Designing a minibinder against the Geminivirus coat protein from Prochlorococcus

The target is the Geminivirus coat protein from Prochlorococcus: MLFENPPKNIESLIAKSADLTNKPFVHSVVKINGEYEFEDEDIDLTVNILCRDKEGKRLEIYDLELELFKSNKELVLVISKLNFPDEPILWCGVKTLWMDSNNGKKCNSPKYSARLENLANRIKSFID

The starting minibinder is: SLEGMTPEQKKVYTILSILLTDRELAYFRKHFPEEYAAMADMTAGRVIRKGLEVRRKVKAILKQQ

Nothing here has been measured; every structure and every effect on binding is a prediction.

The first variant changes the binder by Lys11→Met/Thr21→Ser, and the predicted effect is to strengthen binding. Lys11, in helix 1, lies against target Asn103, and methionine keeps that contact with a similarly long but uncharged side chain. Thr21, in a loop, only grazes target Asn72, and serine there has no lasting contact. Position 11 seems the likelier source of the gain, though the two changes cannot be separated. Both are kept, and this becomes the baseline.

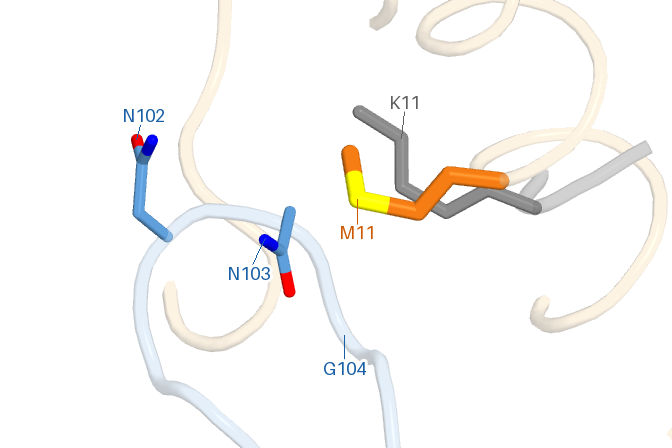
Lys11→Met beside target Asn102, Asn103 and Gly104, with the old side chain gray, the new one orange and the target residues blue. Only one of the repeated predictions is pictured each time, with dashes for its possible hydrogen bonds; the discussion ignores those that don't recur across predictions.

Following Lys57→Phe/Ala60→Glu/Gln64→Asn, the target is expected to be bound far more weakly than by the baseline. None of these helix 4 positions has a steady contact with the target, yet the variant can no longer be placed on it reliably. The contacts do not explain the loss.

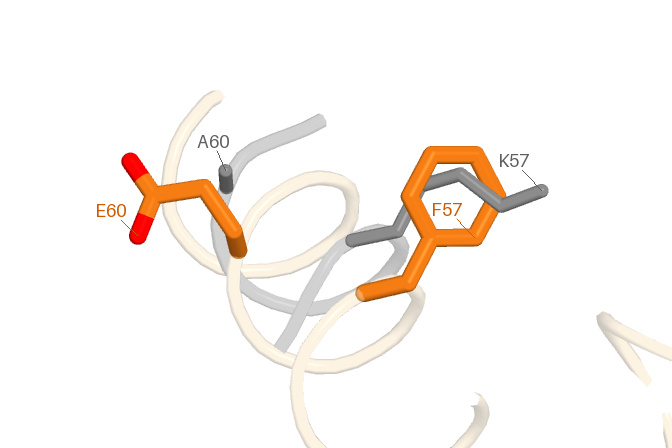
Lys57→Phe and Ala60→Glu, with no target residue near enough to draw.

Taken as a pair, Ile48→Ala/Arg49→Lys appears to disfavor modelled binding strongly. In the baseline, Ile48 rests on target Trp91 and Arg49 forms a salt bridge with target Glu65; the variant has no well-defined binding mode. Alanine removes most of a hydrophobic side chain, while lysine keeps the charge but lacks arginine's broad hydrogen-bonding group. Either could be responsible.

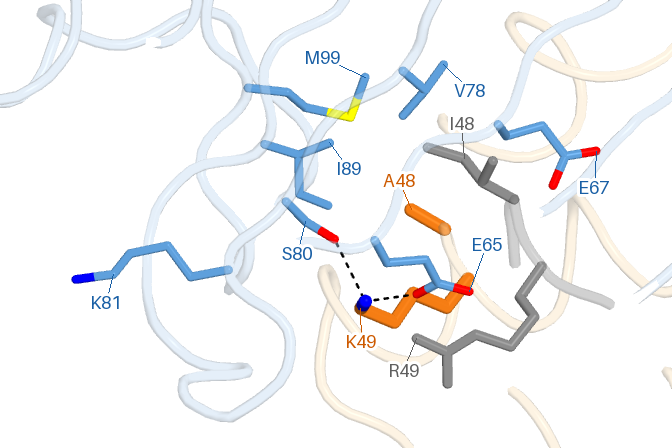
Ile48→Ala/Arg49→Lys among target residues including Glu65, Glu67, Val78 and Ile89.

After Met11→Val/Thr43→Ser/Ala44→Leu, predicted binding is sharply reduced. Val11 still meets target Asn103, and Ser43, like the threonine, only brushes the target. The backbone of binder Ala44 hydrogen-bonds to the backbones of target Ser101 and Asn102. Leucine adds packing against target Ile89, Met99, Ser101 and Gly104, but the bond to Asn102 goes. A close backbone fit may matter more here than added bulk, although the shorter side chain at 11 could also contribute.

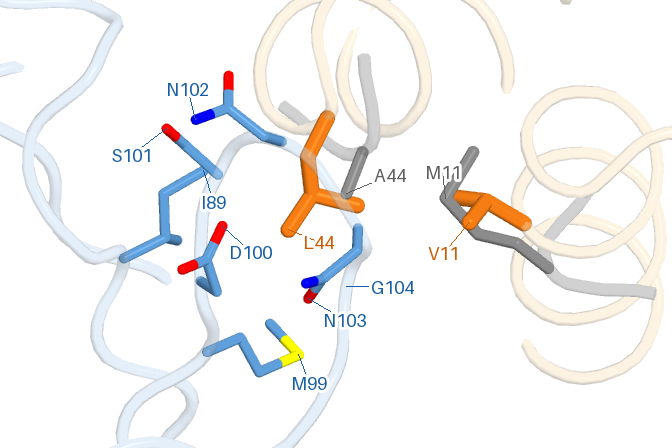
Ala44→Leu and Met11→Val near target Ile89 and the stretch from Met99 to Gly104.

In the Ile18→Leu/Arg49→Val/Leu52→Tyr variant, the computed interaction is greatly weakened. Baseline Ile18 touches target Trp91 and makes a backbone hydrogen bond to target Ser71, while Leu52 lies across target Glu67 and Phe69. No dependable complex emerges for the variant, so I can only infer the cause: valine cannot replace the salt bridge to target Glu65, and tyrosine may be too large for its site.

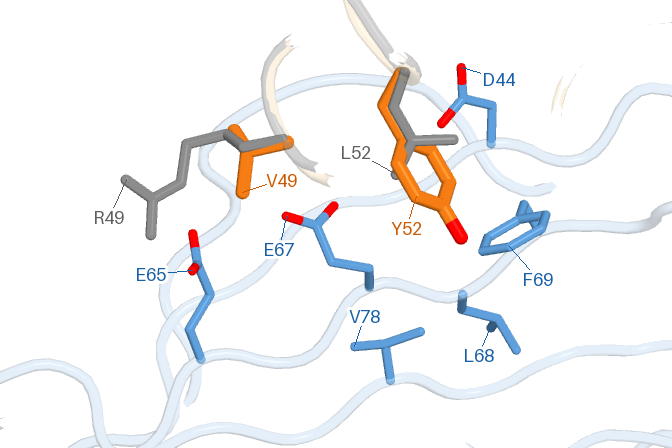
Leu52→Tyr and Arg49→Val laid onto the baseline pose, near target Glu65, Glu67 and Phe69.

Binding with Ala44→Leu/Arg49→Asn/Lys59→Leu is predicted to worsen markedly. The baseline pairs Arg49 with target Glu65 and Lys59 with target Asp42, and neutral replacements cannot form these salt bridges. Leucine also returns to position 44, where the two backbones meet. The binder's placement becomes uncertain, plausibly from some combination of these effects.

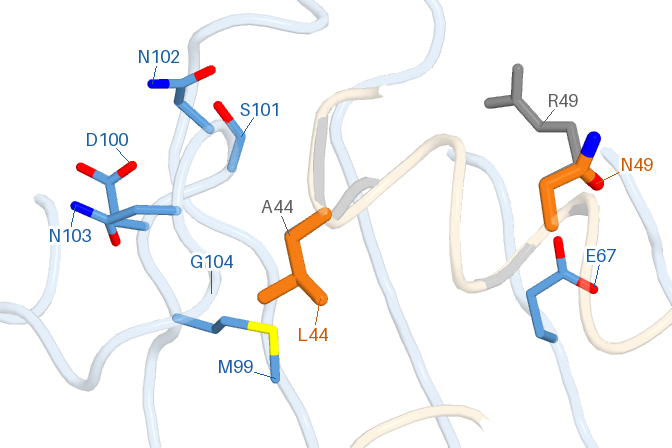
Ala44→Leu and Arg49→Asn superposed on the baseline pose, with target Glu67 and Met99 through Gly104.

What Arg29→Met/Arg46→Gln/Leu52→Ser does to predicted binding is strengthen it. Positions 29 and 46 make no steady target contact before or after. Ser52 gives up leucine's packing on target Glu67 and Phe69 and instead hydrogen-bonds to Glu67, a natural partner for a hydroxyl. Elsewhere, binder Met11 gains target Gly104 and binder Ile15 settles on target Trp91 and Met99, while binder Arg55 loses its hydrogen bond to the backbone of target Lys70. The gain may come from this wider resettling, and no single change can claim it. All three pass into the baseline.

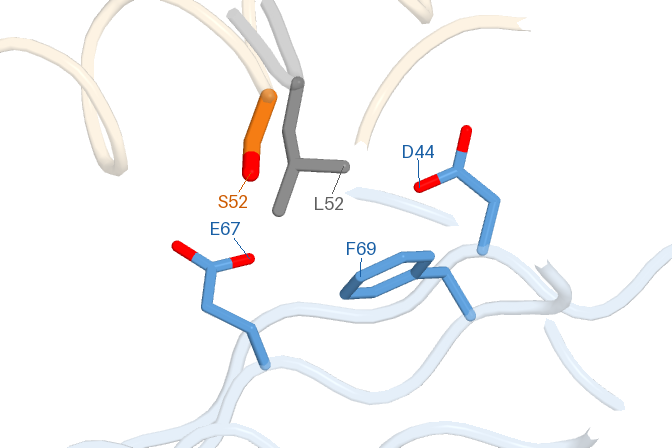
Leu52→Ser with target Asp44, Glu67 and Phe69.

With Leu19→Phe/Arg56→Gln, the target should be bound much less well than by the new baseline, according to the prediction. Leu19 sits against target Phe69 and Trp91. Arg56 lies along target Asn33 and Asp44, forms salt bridges with Asp44 and Glu67, and hydrogen-bonds to Thr46. The variant finds no convincing position on the target. Glutamine, shorter and neutral, probably cannot sustain that network, and phenylalanine may crowd the target's rings.

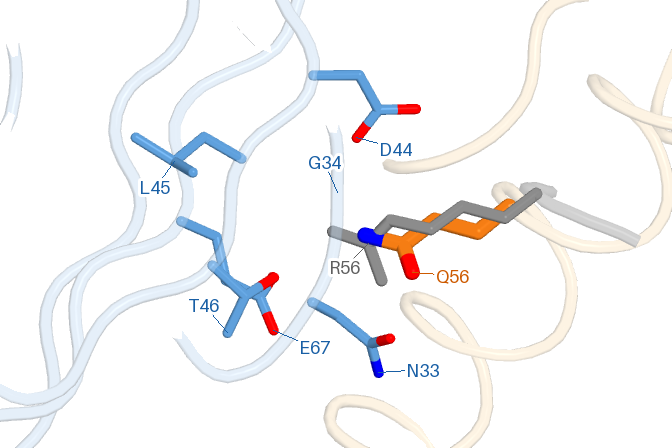
Arg56→Gln with target Asn33, Asp44, Thr46 and Glu67.

Taken together, Glu8→Arg/Met11→Arg/Thr14→Ser appears to count heavily against computed binding. Positions 8 and 14 have no stable target contact in either form. Arg11 stays against target Asn103 and adds a hydrogen bond to the backbone of target Asn102, but lacks methionine's contact with Gly104. Binder Ile15 also leaves target Trp91 and Met99, and binder Arg56 loses its bridge to target Glu67. The new polar contact seems poor compensation.

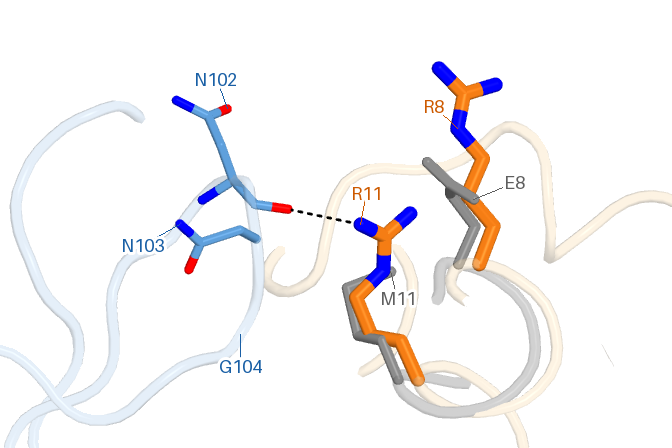
Met11→Arg and Glu8→Arg, shown with target Asn102, Asn103 and Gly104.

Following Met11→Thr/Gly45→Val/Ile48→Met, modelled binding is greatly reduced. Thr11 exchanges packing for a hydrogen bond to the backbone of target Asn103. Val45 retains glycine's backbone bond to target Ser101 and touches target Ile89. Ile48 fits among target Val78, Ile89 and Trp91, whereas methionine misses Val78. Binder Asp22 and Ala44 gain contacts with target Asn72 and Asn102, respectively, and target Glu67 switches its salt bridge from binder Arg56 to Arg55. I read this as a shifted interface whose new contacts do not repay a poorer hydrophobic fit.

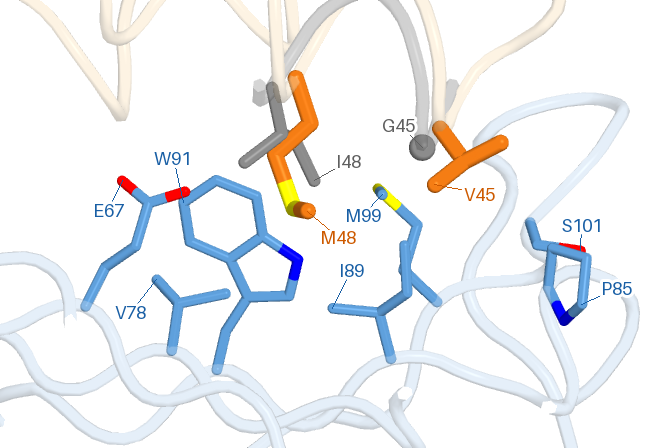
Ile48→Met and Gly45→Val near target Val78, Ile89, Trp91 and Ser101.

In the Thr43→Ile/Arg55→Glu/Arg56→His variant, the predicted interaction is much weaker. Thr43 merely skims target Ser101 and Asn102, but Arg55 lies on target Phe69 and shares target Asp44 with Arg56 as a salt-bridge partner. Glutamate would bring like charges together, and histidine is short and mostly neutral. That could explain why no reliable binding mode remains.

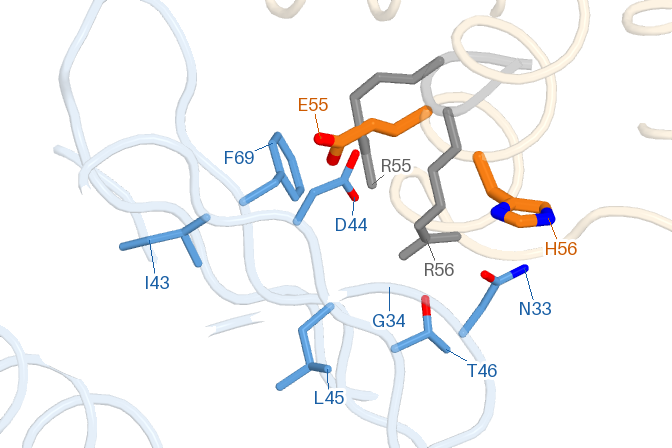
Arg55→Glu and Arg56→His laid onto the baseline pose, beside target Asn33, Asp44, Thr46 and Phe69.

Computed binding with Leu19→Tyr/Arg49→Lys/Arg56→Leu worsens severely. Leucine at 56 can make none of arginine's polar contacts with target Asp44, Thr46 and Glu67. Tyrosine brings a larger, more polar group toward target Phe69 and Trp91, and lysine may alter the pairing with target Glu65. The resulting complex is too uncertain to show which matters most.

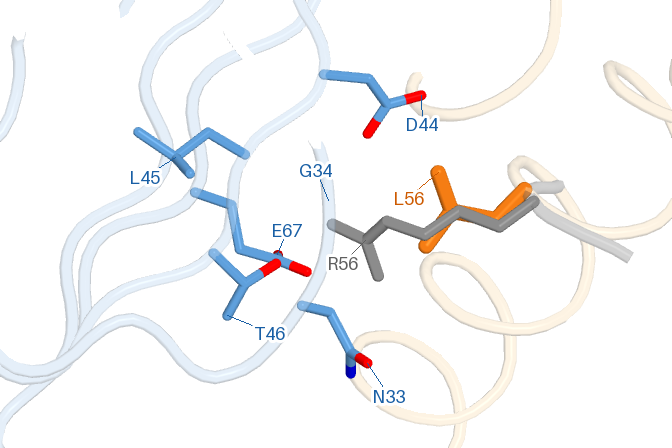
Arg56→Leu next to target Asn33, Asp44, Thr46 and Glu67.

The expected effect of Ile18→Lys/Ser52→Leu is to leave binding about as it is. Lys18 keeps both the backbone bond to target Ser71 and the contact with target Trp91, presumably using its aliphatic stem for the latter. Leu52 trades serine's hydrogen bond for the earlier packing on target Glu67 and Phe69, and binder Arg55 regains the backbone of target Lys70. Meanwhile binder Met11, Ile15 and Ala44 lose packing on target Gly104, Trp91 and Ser101, respectively. Gains and losses seem to cancel, and the baseline keeps Ile18 and Ser52.

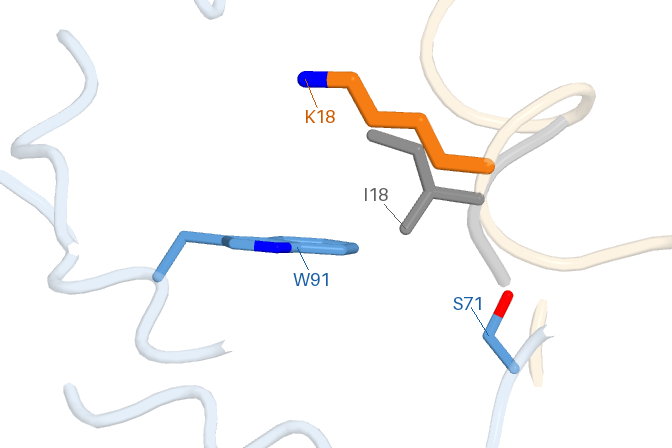
Ile18→Lys with target Ser71 and Trp91.

Following Arg49→Lys/Ser52→Arg/Arg55→Glu, the target is predicted to be held far less well than by the baseline. The original residues engage target Glu65, Glu67 and Asp44, in that order, and the variant has no trustworthy placement. Arginine at 52 might look a good match for Glu67, but it is much bulkier than serine, and any benefit could be swamped by repulsion between binder Glu55 and target Asp44.

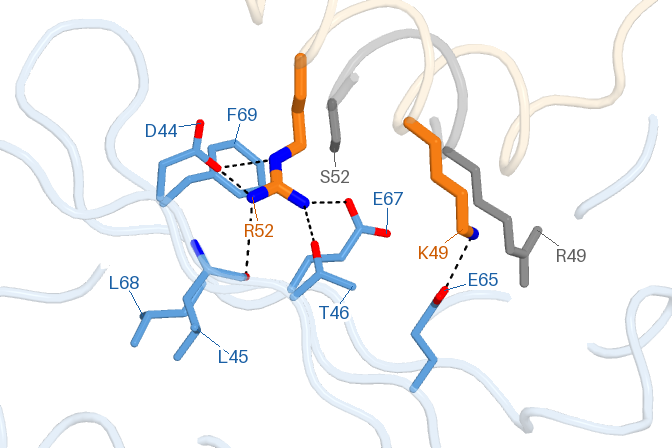
Ser52→Arg and Arg49→Lys near target Asp44, Glu65, Glu67 and Phe69.

As a set, Ile15→Val/Arg55→Leu/Arg56→Leu appears strongly unfavorable for modelled binding. Valine shortens the side chain that reaches target Trp91 and Met99, and the leucines remove the charges paired with target Asp44 and Glu67. No clear docking arrangement survives. The likely lesson is that hydrophobic bulk is no substitute for arginine over these acidic residues.

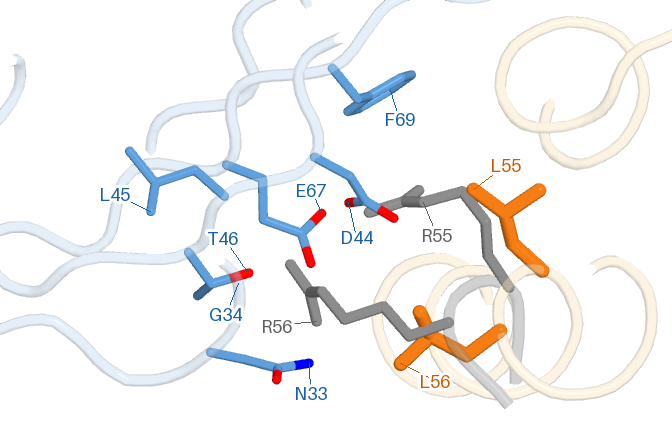
Arg55→Leu and Arg56→Leu with target Asp44, Thr46, Glu67 and Phe69.

After Ile48→Val/Arg49→Ala/Arg56→Glu, predicted binding falls steeply. Valine trims the side chain lodged among target Val78, Ile89 and Trp91, alanine removes the partner of target Glu65, and glutamate puts a negative charge where target Asp44 and Glu67 had a positive one. Any of these could account for the binder's position becoming ill-defined.

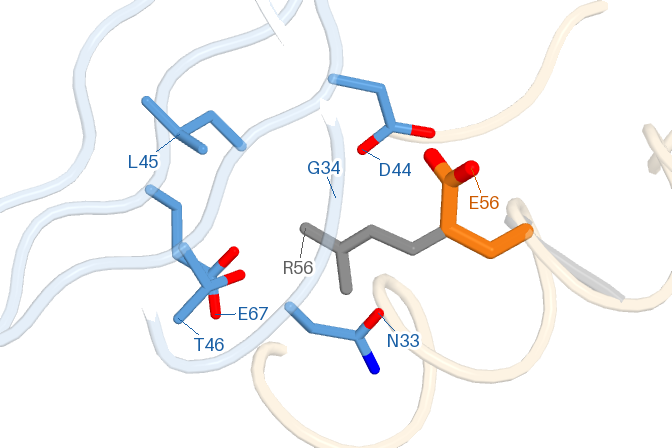
Arg56→Glu superposed on the baseline pose, with target Asn33, Asp44, Thr46 and Glu67.

In the Thr14→Phe/Asp22→Ser/Glu24→Arg variant, the computed interaction is strengthened. Thr14 has no steady target contact, whereas phenylalanine reaches target Met99, beside binder Ile15, and aromatic rings generally pack well against methionine. Positions 22 and 24, in helix 2, make no lasting contact before or after, though their more positive net charge may suit this acidic site. The new packing is the most visible explanation, but it is not tested alone. All three changes join the baseline.

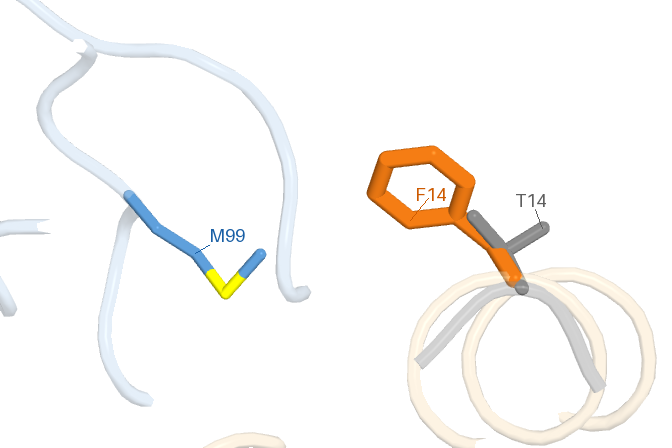
Thr14→Phe with target Met99.

Binding with Ile48→Leu/Ser52→His is expected to worsen greatly. Leu48 keeps target Ile89 and Trp91 but, like methionine earlier, misses Val78. His52 preserves the hydrogen bond to target Glu67 and adds packing on Glu67 and Phe69. Binder Arg24 and Arg55 now pair with target Asp42, and Arg55 also bonds to the backbone of target Ile43. However, binder Leu19 loses target Trp91, and binder Arg56 loses target Gly34 and its bridge to Glu67. Apparently, new contacts at the edge do not make up for those lost near the center.

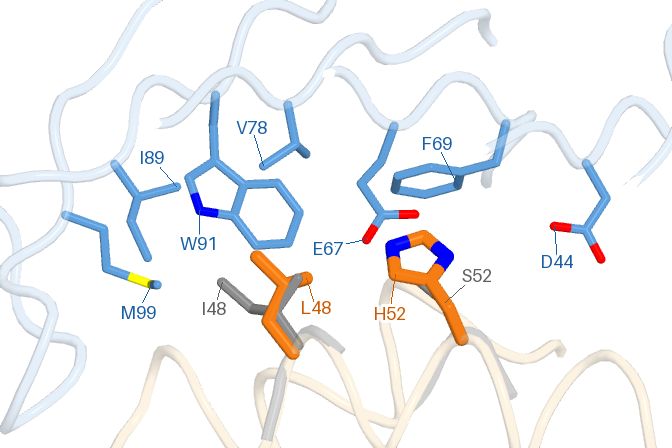
Ile48→Leu/Ser52→His among target Glu67, Phe69, Val78, Ile89 and Trp91.

What Phe14→Tyr/Ile15→Arg does to predicted binding is weaken it drastically. Both baseline residues lie on target Met99, and Ile15 also meets target Trp91. The variant cannot be positioned with any assurance. I suspect the cost of putting a charge into this nonpolar patch, although the tyrosine hydroxyl cannot be ruled out.

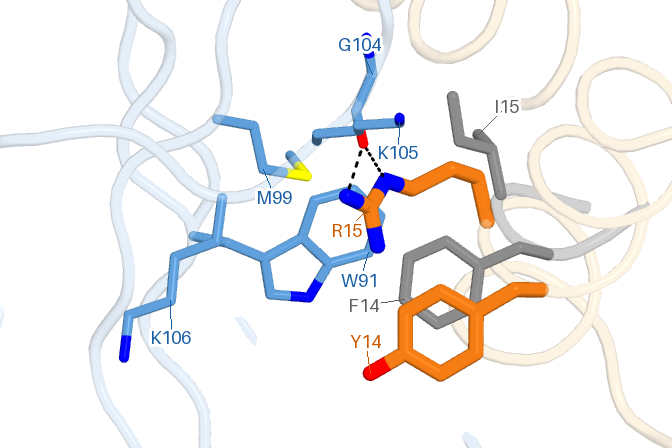
Phe14→Tyr/Ile15→Arg near target Trp91, Met99, Lys105 and Lys106.

The best design overall is therefore the baseline carrying Lys11→Met/Thr14→Phe/Thr21→Ser/Asp22→Ser/Glu24→Arg/Arg29→Met/Arg46→Gln/Leu52→Ser. It is predicted to bind far better than the starting design, and its interface is modelled with confidence.

Its sequence is: SLEGMTPEQKMVYFILSILLSSRRLAYFMKHFPEEYAAMADMTAGQVIRKGSEVRRKVKAILKQQ

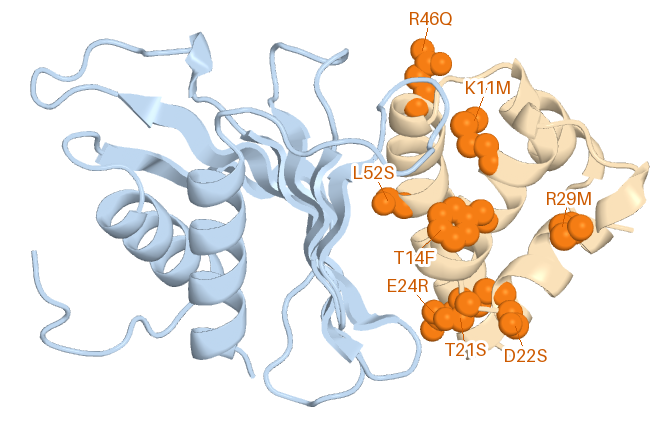
The whole final complex, with the target pale blue, the binder pale orange and the side chains that differ from the start as orange spheres.

The predictions favor a binder that covers the target's hydrophobic patch of Phe69, Val78, Ile89, Trp91 and Met99 with nonpolar side chains. Binder Phe14, Ile15 and Leu19 do this from helix 1, and Ile48 from helix 4, where isoleucine reaches target Val78 while leucine and methionine do not. Binder position 18 seems more forgiving, since lysine preserves its contacts. Along the target loop from Ser101 to Gly104, the favored arrangement is methionine at binder position 11 and small residues at 44 and 45, which bond backbone to backbone.

The predictions also favor positive charge along helix 4, facing target Asp42, Asp44, Glu65 and Glu67. Binder Arg55, Arg56 and Lys59 supply the salt bridges in the final design. Arg49 is worth retaining too: its bridge to target Glu65 is not among the final contacts, but every variant replacing it fares much worse. At binder position 52, serine and leucine are both accommodated, whereas tyrosine, arginine and histidine occur only in much poorer variants.

The things to avoid, on these predictions, are neutral or acidic replacements for those arginines, added bulk at binder positions 19, 44 and 45, charge at 15, and even conservative swaps at 48. Because every variant combines several changes, these preferences are inferences, but they repeatedly favor preserving the central packing and salt bridges over adding contacts at their expense.